The target is an XRE family transcriptional regulator from Hydrogenophaga, possibly a single domain of it.

Target sequence: MGSSRGNTFWVSASATPSADPFDLLVANIQALRAKGGWSTRALAQQAHVSRSSVVDLEAGHAKLSLRIVDKLARALDVKTGSLLGKRPLARDEADGLIEEVLAQNLIAARKRLMLTQDALSQQSGVSRALIADIERQARNPSLQTLAKLAASLELSLEALLSK

Starting binder: SLEELRREYRDFVRSLEHLEAARAALARAGGAERRAARQEVSFHREDADFVGDDLYHLIEFIREQQQ

Structure prediction before any mutation:
């Protein structure tokens, strides 16, 4: 009763069911690229990612790693986490390494909910080994993995990836 | 960049190490632990495929730079 998984109630009652963070990511990248006058090839070159990665992303077909998203955010000069929100924010000198931001947020949110790594693993479906690696800043996780963790931690994907 | 390639390769190797560990755990699992062990294998197999694709795309970018 009170133990229904948060994803059931939380997801259906989300305050703004406006957009999937993956849809926001694609739209934000497209808009920022167009605003800067960049072709998909120019963006790929600037971000140090393959051209096919950008093409697949904009077609909605990509499985994206955090590292790819971070490279694109850096190339577009925006905060990485803000690409998963409604309004991309300009990058500044205080922005840290995304791996460190993620690790700190994951640890803090897990402890706020009084969850061990094992408990978070069971709730999210993400392997405990991968959770441990992320907290040690030793892995490049997929956005899908991060979305599962964020949902279990009652965070948006943007919040999980933002200072 | 050679540093990026080394990092992606390291991530791939680590994903394979996790998959091997999960497979070993499944081989030892019985009763109540078997479903969880099978889920771990499935997770790490998909993760290794994902990291392998990511490494492939980095190599593709490097090849594009050499043209």
């Amino acid at each position: 009763m009170g133990s229904s998984r948060g994803n059931t109630f939380w997801v259906s009652a989300s305050a703004t069911p406006s957009a999937d963070p993956f849809d926001l990511l694609v739209a934000n990248i497209q808009a920022l690229r167009a605003k800067g006058g960049w072709s998909t090839r120019a963006l790929a070159q600037q971000a140090h990612v393959s051209r096919s990665s950008v093409v697949d992303l904009e077609a909605g077909h990509a499985k994206l790693s955090l590292r790819i998203v971070d490279k694109l955010a850096r190339a577009l000069d925006v905060k990485t986490g803000s690409l998963l929100g409604k309004r991309p924010l300009a990058r500044d000198e205080a922005d840290g390494l995304i791996e460190e931001v993620l690790a700190q947020n994951l640890i803090a949110a897990r402890k706020r909910l009084m969850l061990t790594q094992d408990a978070l693993s069971q709730q999210s479906g993400v392997s405990r080994a991968l959770i441990a690696d992320i907290e040690r800043q030793a892995r490049n996780p997929s956005l899908q993995t991060l979305a599962k963790l964020a949902a279990s931690l009652e965070l948006s994907l943007e919040a999980l990836l933002s200072k | 960049s050679l540093e990026e390639l080394r990092r992606e390769y390291r991530d791939f190797v680590r994903s394979l190490e996790h998959l091997e560990a999960a497979r070993a755990a499944l081989a030892r699992a019985g009763g109540a632990e078997r479903r969880a062990a099978r889920q771990e294998v499935s997770f790490h197999r998909e993760d290794a495929d994902f990291v392998g694709d990511d490494l492939y795309h980095l190599i593709e970018f490097i090849r594009e730079q050499q043209q």

All structures and binding effects described here were predicted by computation, not measured.

## Variant 1

p.Asp11Thr/p.Phe43Leu ranked higher than the starting design and became the reference. In the binder's first helix, position 11 traded a salt bridge with target Arg67 for packing against Arg139, while binder Glu4 and Glu54's precursor, Asp54, each paired with Arg67. In the second helix, Leu43 only grazed the target where phenylalanine had rested on Val126, Ser127 and Leu130. Neither substitution could be credited separately.

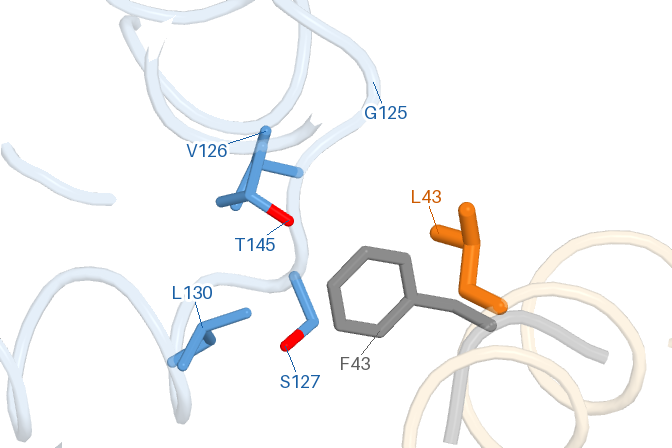
p.Phe43Leu near target Val126, Ser127 and Leu130, with the old side chain gray, the new one orange and target residues blue. Each close-up shows one of several predicted models, with close polar atoms joined by dashes; the text follows the consensus of the predictions, so the two can differ.

## Variant 2

p.Thr11Val/p.Asp54Glu/p.Glu60Leu ranked far lower, with no reliable binding pose. In the reference, binder Thr11 lay against target Arg139, Asp54 bonded to Ser65, Asn140 and Arg67, and Glu60 hydrogen-bonded to Ser52. Leucine cannot make that last bond, but the cause remained unresolved.

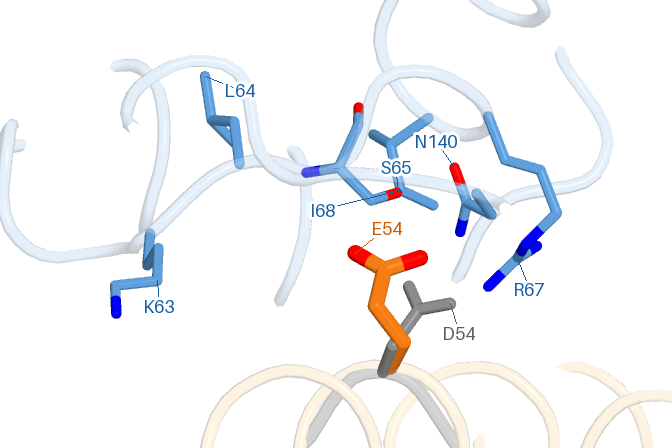
p.Asp54Glu overlaid on the earlier pose, near target Ser65, Arg67 and Asn140.

## Variant 3

p.Glu4Asp/p.Leu58Tyr/p.Glu64Lys was expected to hurt binding. The binder adopted a different pose, with its Tyr58 brushing target Lys148. Its shorter Asp4 lost the salt bridges to Arg67 and Lys71, and Lys64 lost glutamate's contacts with Ser50 and the Arg51 backbone.

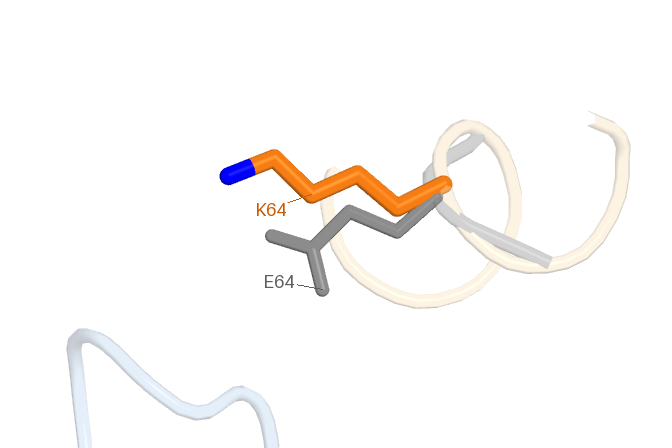
p.Glu64Lys with the old binder overlaid on the new pose and no target residue close enough to draw.

## Variant 4

With p.Phe50Met/p.Glu64Asp, the ranking fell sharply and the pose became uncertain. Binder Phe50 had packed against target Ser65, Pro141 and Ser142. Flexible methionine may have replaced the flat ring poorly, or Asp64 may have fallen short of the Arg51 backbone.

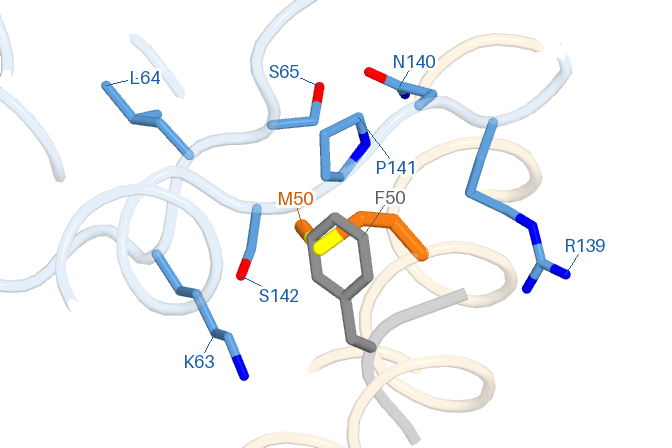
p.Phe50Met near target Ser65, Pro141 and Ser142.

## Variant 5

p.Asp53His/p.Asp54Glu left the ranking essentially unchanged and was not retained. Binder His53 just reached target Asp56 and Lys63, where aspartate had made no steady contact. Glu54 kept its predecessor's bonds and added packing on Ser65, although binder Glu4 lost Arg67. This tolerance suggested that variant 2 had suffered from its other substitutions.

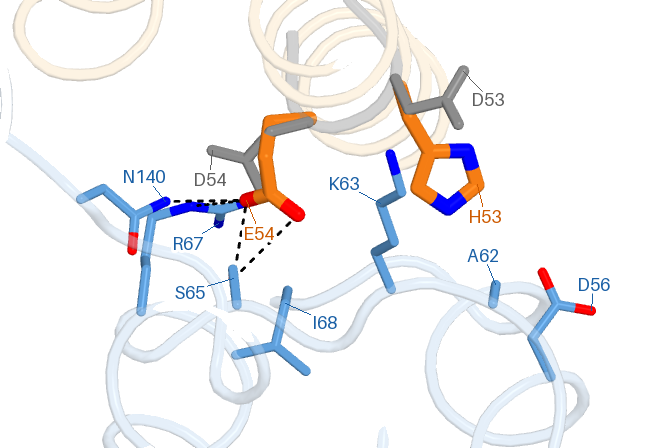
p.Asp53His/p.Asp54Glu near target Asp56, Lys63, Ser65, Arg67 and Asn140.

## Variant 6

A large drop in rank followed p.Leu43Lys/p.Leu58Phe/p.Glu64Gln, and no dependable pose emerged. Binder Leu43 had lightly touched target Gly125 and Ser127, and Leu58 had skimmed Arg67. Adding a positive charge at 43 and removing a negative one at 64 may have been unfavorable against this arginine- and lysine-rich surface.

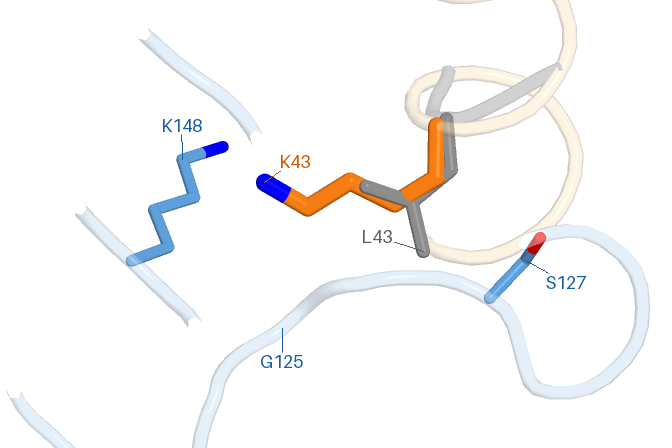
p.Leu43Lys overlaid on the earlier pose, near target Gly125, Ser127 and Lys148.

## Variant 7

p.Phe50Tyr/p.Leu58Phe was expected to hurt greatly, and the binder could not be placed with confidence. Both substitutions added bulk to its second helix. A hydroxyl might have crowded target Pro141 and Ser142, or a ring at 58 might have fitted poorly beside Arg67.

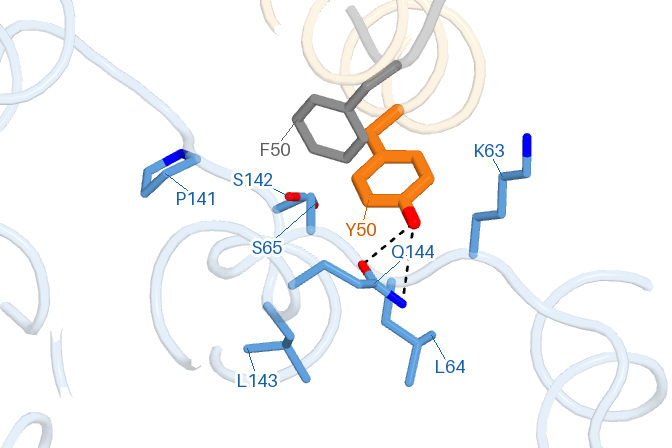
p.Phe50Tyr near target Ser65, Pro141 and Ser142.

## Variant 8

p.Glu33Gly/p.Arg35Pro/p.Asp54Glu ranked higher and became the reference. Binder positions 33 and 35 made no steady target contact before or after. Glu54 retained the hydrogen bonds to target Ser65 and Asn140 and the Arg67 salt bridge, adding packing on Ser65. Since it had brought no net gain in variant 5, glycine and proline may have contributed by shaping the start of the second helix.

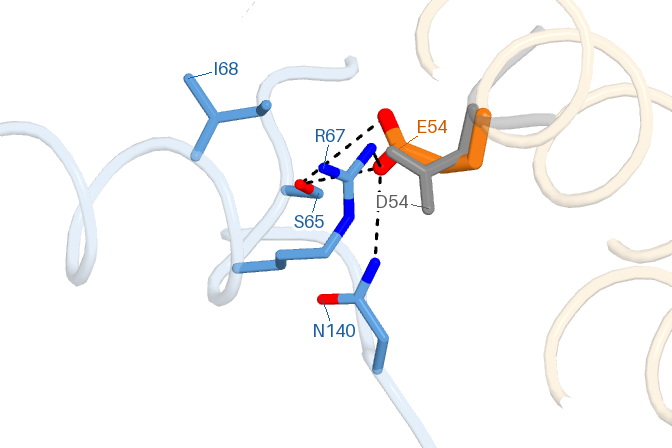
p.Asp54Glu near target Ser65, Arg67 and Asn140.

## Variant 9

p.Glu4Leu/p.Glu8Asp ranked much lower and yielded no trustworthy pose. Binder Glu4 had formed salt bridges with target Arg67 and Lys71, which leucine cannot do. Glu8 had only grazed Asn140, making the lost charge the likelier cause.

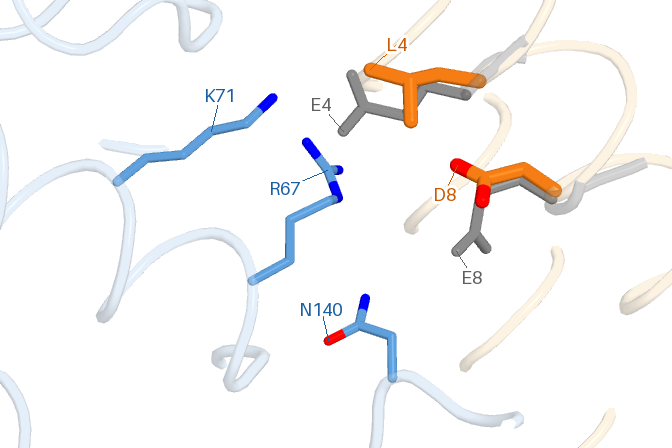
p.Glu4Leu/p.Glu8Asp overlaid on the earlier pose, near target Arg67, Lys71 and Asn140.

## Variant 10

p.Gln39Arg/p.Asp53His was expected to help and was carried forward as the reference. Neither new side chain contacted the target steadily, whereas binder Asp53 had brushed target Lys63. One helical turn away, binder His57 gained a hydrogen bond to target Ser50, so the benefit may have been indirect.

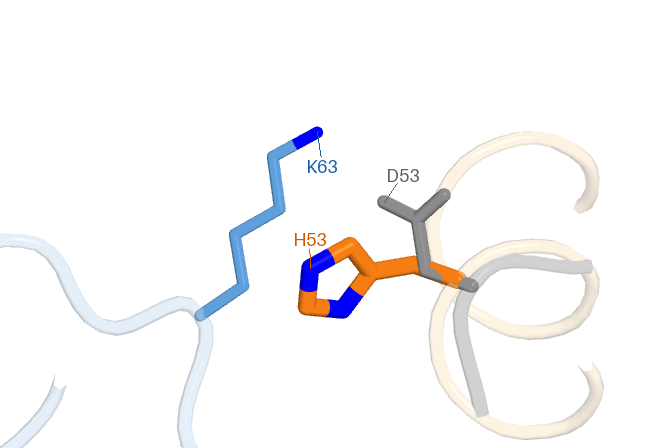
p.Asp53His near target Lys63.

## Variant 11

The ranking rose with p.Glu17Arg/p.Ala48Val/p.Gly52Ala, which became the reference. None of these binder positions touched the target steadily in either form, so contacts did not explain the gain. Alanine favors helices more than glycine does and may have stiffened the second helix.

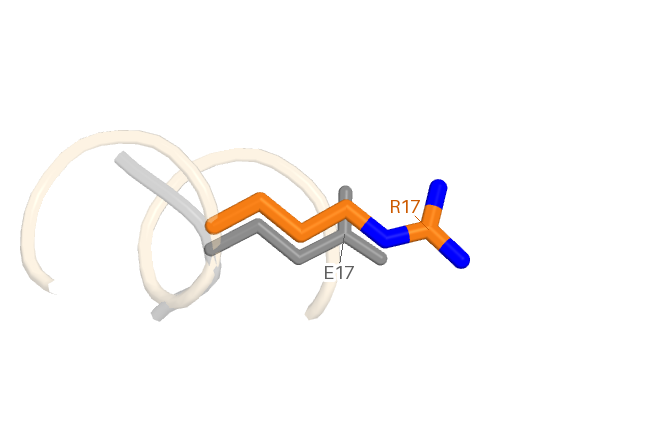
p.Glu17Arg, with no target residue close enough to draw.

## Variant 12

p.Phe50Leu/p.Tyr56Arg ranked far below the reference. Binder Leu50 still packed against target Lys63, Ser65, Pro141 and Ser142, but Arg56 lost tyrosine's faint contact with Ser52. Elsewhere, binder Glu54 lost its bond to Asn140, Leu58 left Arg67, and Arg7 approached that like charge. Leucine may have reached the same partners as the ring without seating the helix as well.

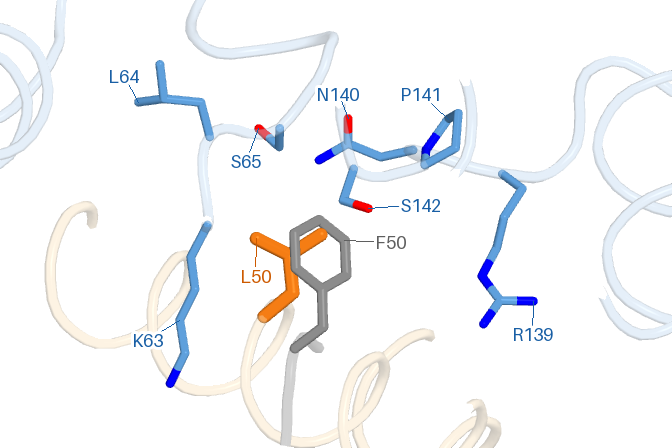
p.Phe50Leu near target Lys63, Ser65, Pro141 and Ser142.

## Variant 13

p.Glu4Gln/p.Asp47Asn/p.Phe61Tyr was expected to hurt severely, leaving the pose undetermined. The amides removed the charges that had paired binder Glu4 with target Lys71 and Asp47 with Arg139. Tyrosine added a hydroxyl to the ring that had rested on His48, Val49 and Ser50. Any of these could have contributed.

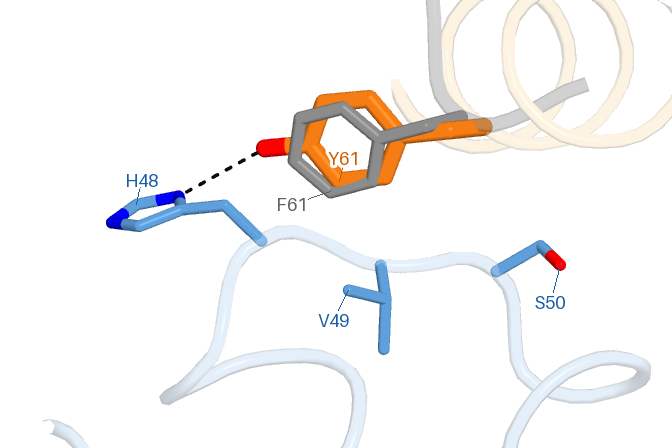
p.Phe61Tyr near target His48, Val49 and Ser50.

## Variant 14

p.Asp47Glu/p.Glu64Lys also ranked far lower, without a credible pose. Binder position 47 kept the charge that had paired with target Arg139 but grew longer. Lys64 could not accept glutamate's hydrogen bond from the Arg51 backbone, a plausible cause given its presence in variant 3.

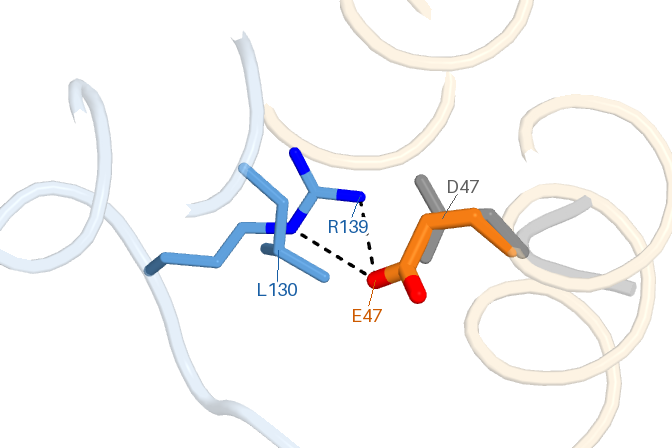
p.Asp47Glu near target Leu130 and Arg139.

## Variant 15

For p.Val51Glu/p.His57Ser, the predicted loss was large. Binder Glu51 formed a salt bridge with target Arg139, which valine had only skimmed. However, Ser57 scarcely reached the target where histidine had hydrogen-bonded to Ser50, Ser52 and Ser53, and binder Leu58 lost its packing on Arg67. The new charge pair apparently could not offset these losses.

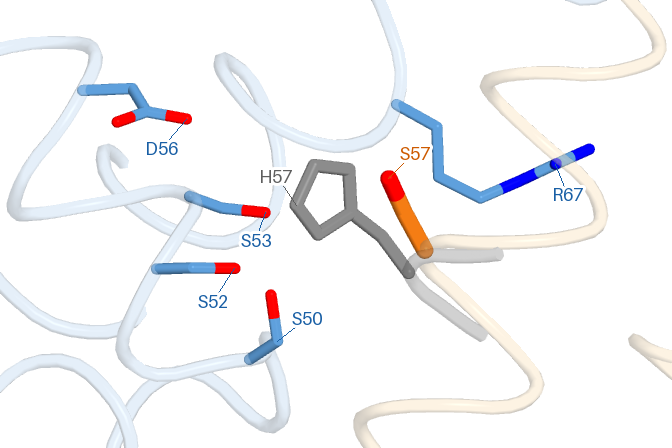
p.His57Ser near target Ser50, Ser52 and Ser53.

## Variant 16

p.His53Tyr/p.Glu64Asp ranked lower. Binder Tyr53 kept the packing on target Lys63 that histidine made in the current reference and added a hydrogen bond to Asp56, while binder Glu60 gained contacts with Ser50 and Ser52. Asp64, however, lost both Ser50 and the Arg51 backbone, suggesting that glutamate's length mattered.

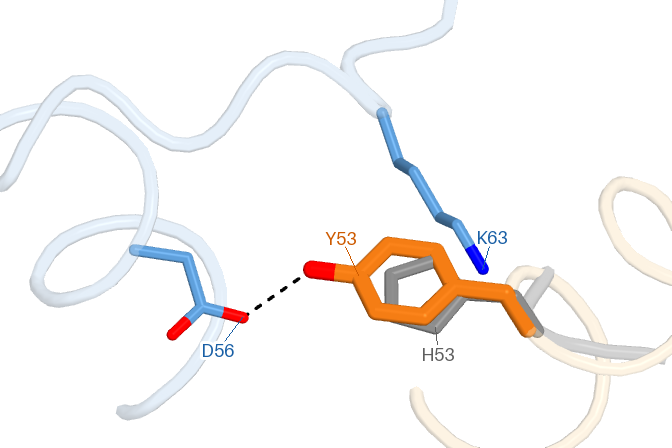
p.His53Tyr near target Asp56 and Lys63.

## Variant 17

p.Asp47Pro/p.Leu58Ile was expected to make little difference and was not adopted. Binder Ile58 packed on target Arg67 as leucine had. Pro47 gave up the Arg139 salt bridge, while binder Ser15 gained a hydrogen bond to that arginine and Arg14 moved near its like charge. The bridge thus appeared dispensable here, pointing toward the other substitutions in variants 13 and 14.

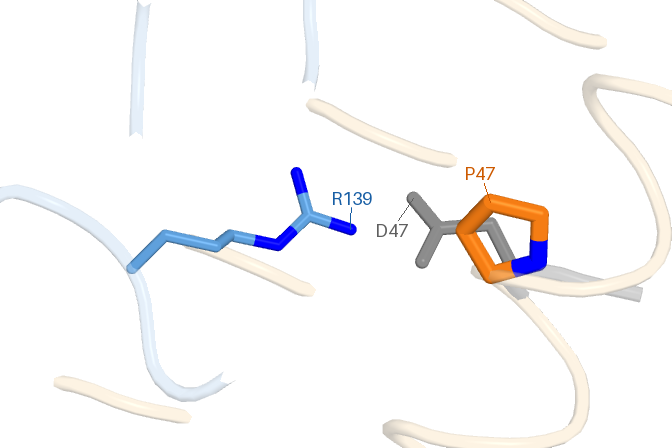
p.Asp47Pro near target Arg139.

## Variant 18

p.Glu4Thr/p.Tyr56Leu ranked below the reference. Short, neutral Thr4 on the binder lost the salt bridge to target Lys71 and only grazed Arg67, while Leu56 lost tyrosine's light contact with Ser52. The missing bridge seemed the likelier explanation, though neither change was tested alone.

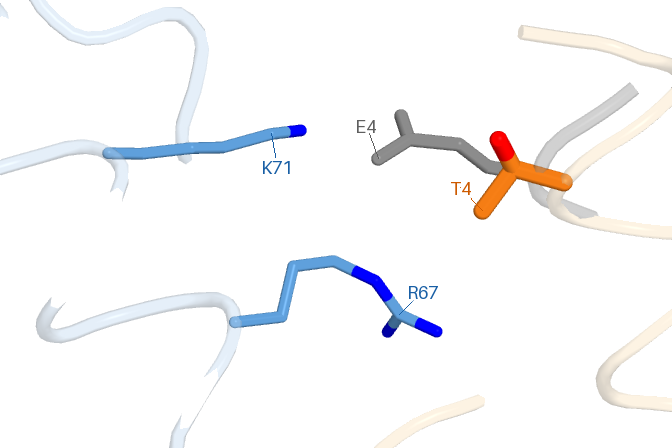
p.Glu4Thr near target Arg67 and Lys71.

## What the predictions favored

Variant 11 was the best design overall, ranking far above the start with a confidently predicted interface. It combined the substitutions of variants 1, 8, 10 and 11.

Final binder: SLEELRREYRTFVRSLRHLEAARAALARAGGAGRPAARREVSLHREDVDFVAHELYHLIEFIREQQQ

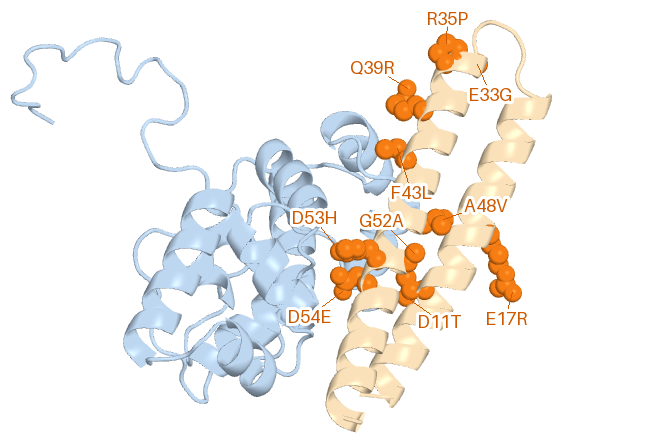
The final complex, with the target pale blue, the binder pale orange and side chains that differ from the start as orange spheres.

The predictions favored a binder whose second helix carried most of the interface. Its Phe50 lay against target Lys63, Ser65, Pro141 and Ser142, and its Phe61 against His48, Val49 and Ser50. An acid at binder position 54 engaged Ser65, Arg67 and Asn140, His57 bonded to the target's serine cluster, and Glu64 reached the Arg51 backbone. Leucine or isoleucine suited position 58 beside Arg67. From the binder's first helix, Glu4 paired with target Lys71 and Arg14 with Asp133, while Thr11 packed on Arg139 and His18 on Ala129.

The clearest things to avoid were replacing binder Glu4, Phe50 or Glu64, even conservatively, and placing an aromatic ring at 58. Every such variant ranked lower, as did those altering Tyr56, His57 or Phe61, although all carried more than one substitution. Extra polar contacts did not rescue variants that lost those of His57 or Glu64, so the predictions favored preserving this interface while varying positions outside it.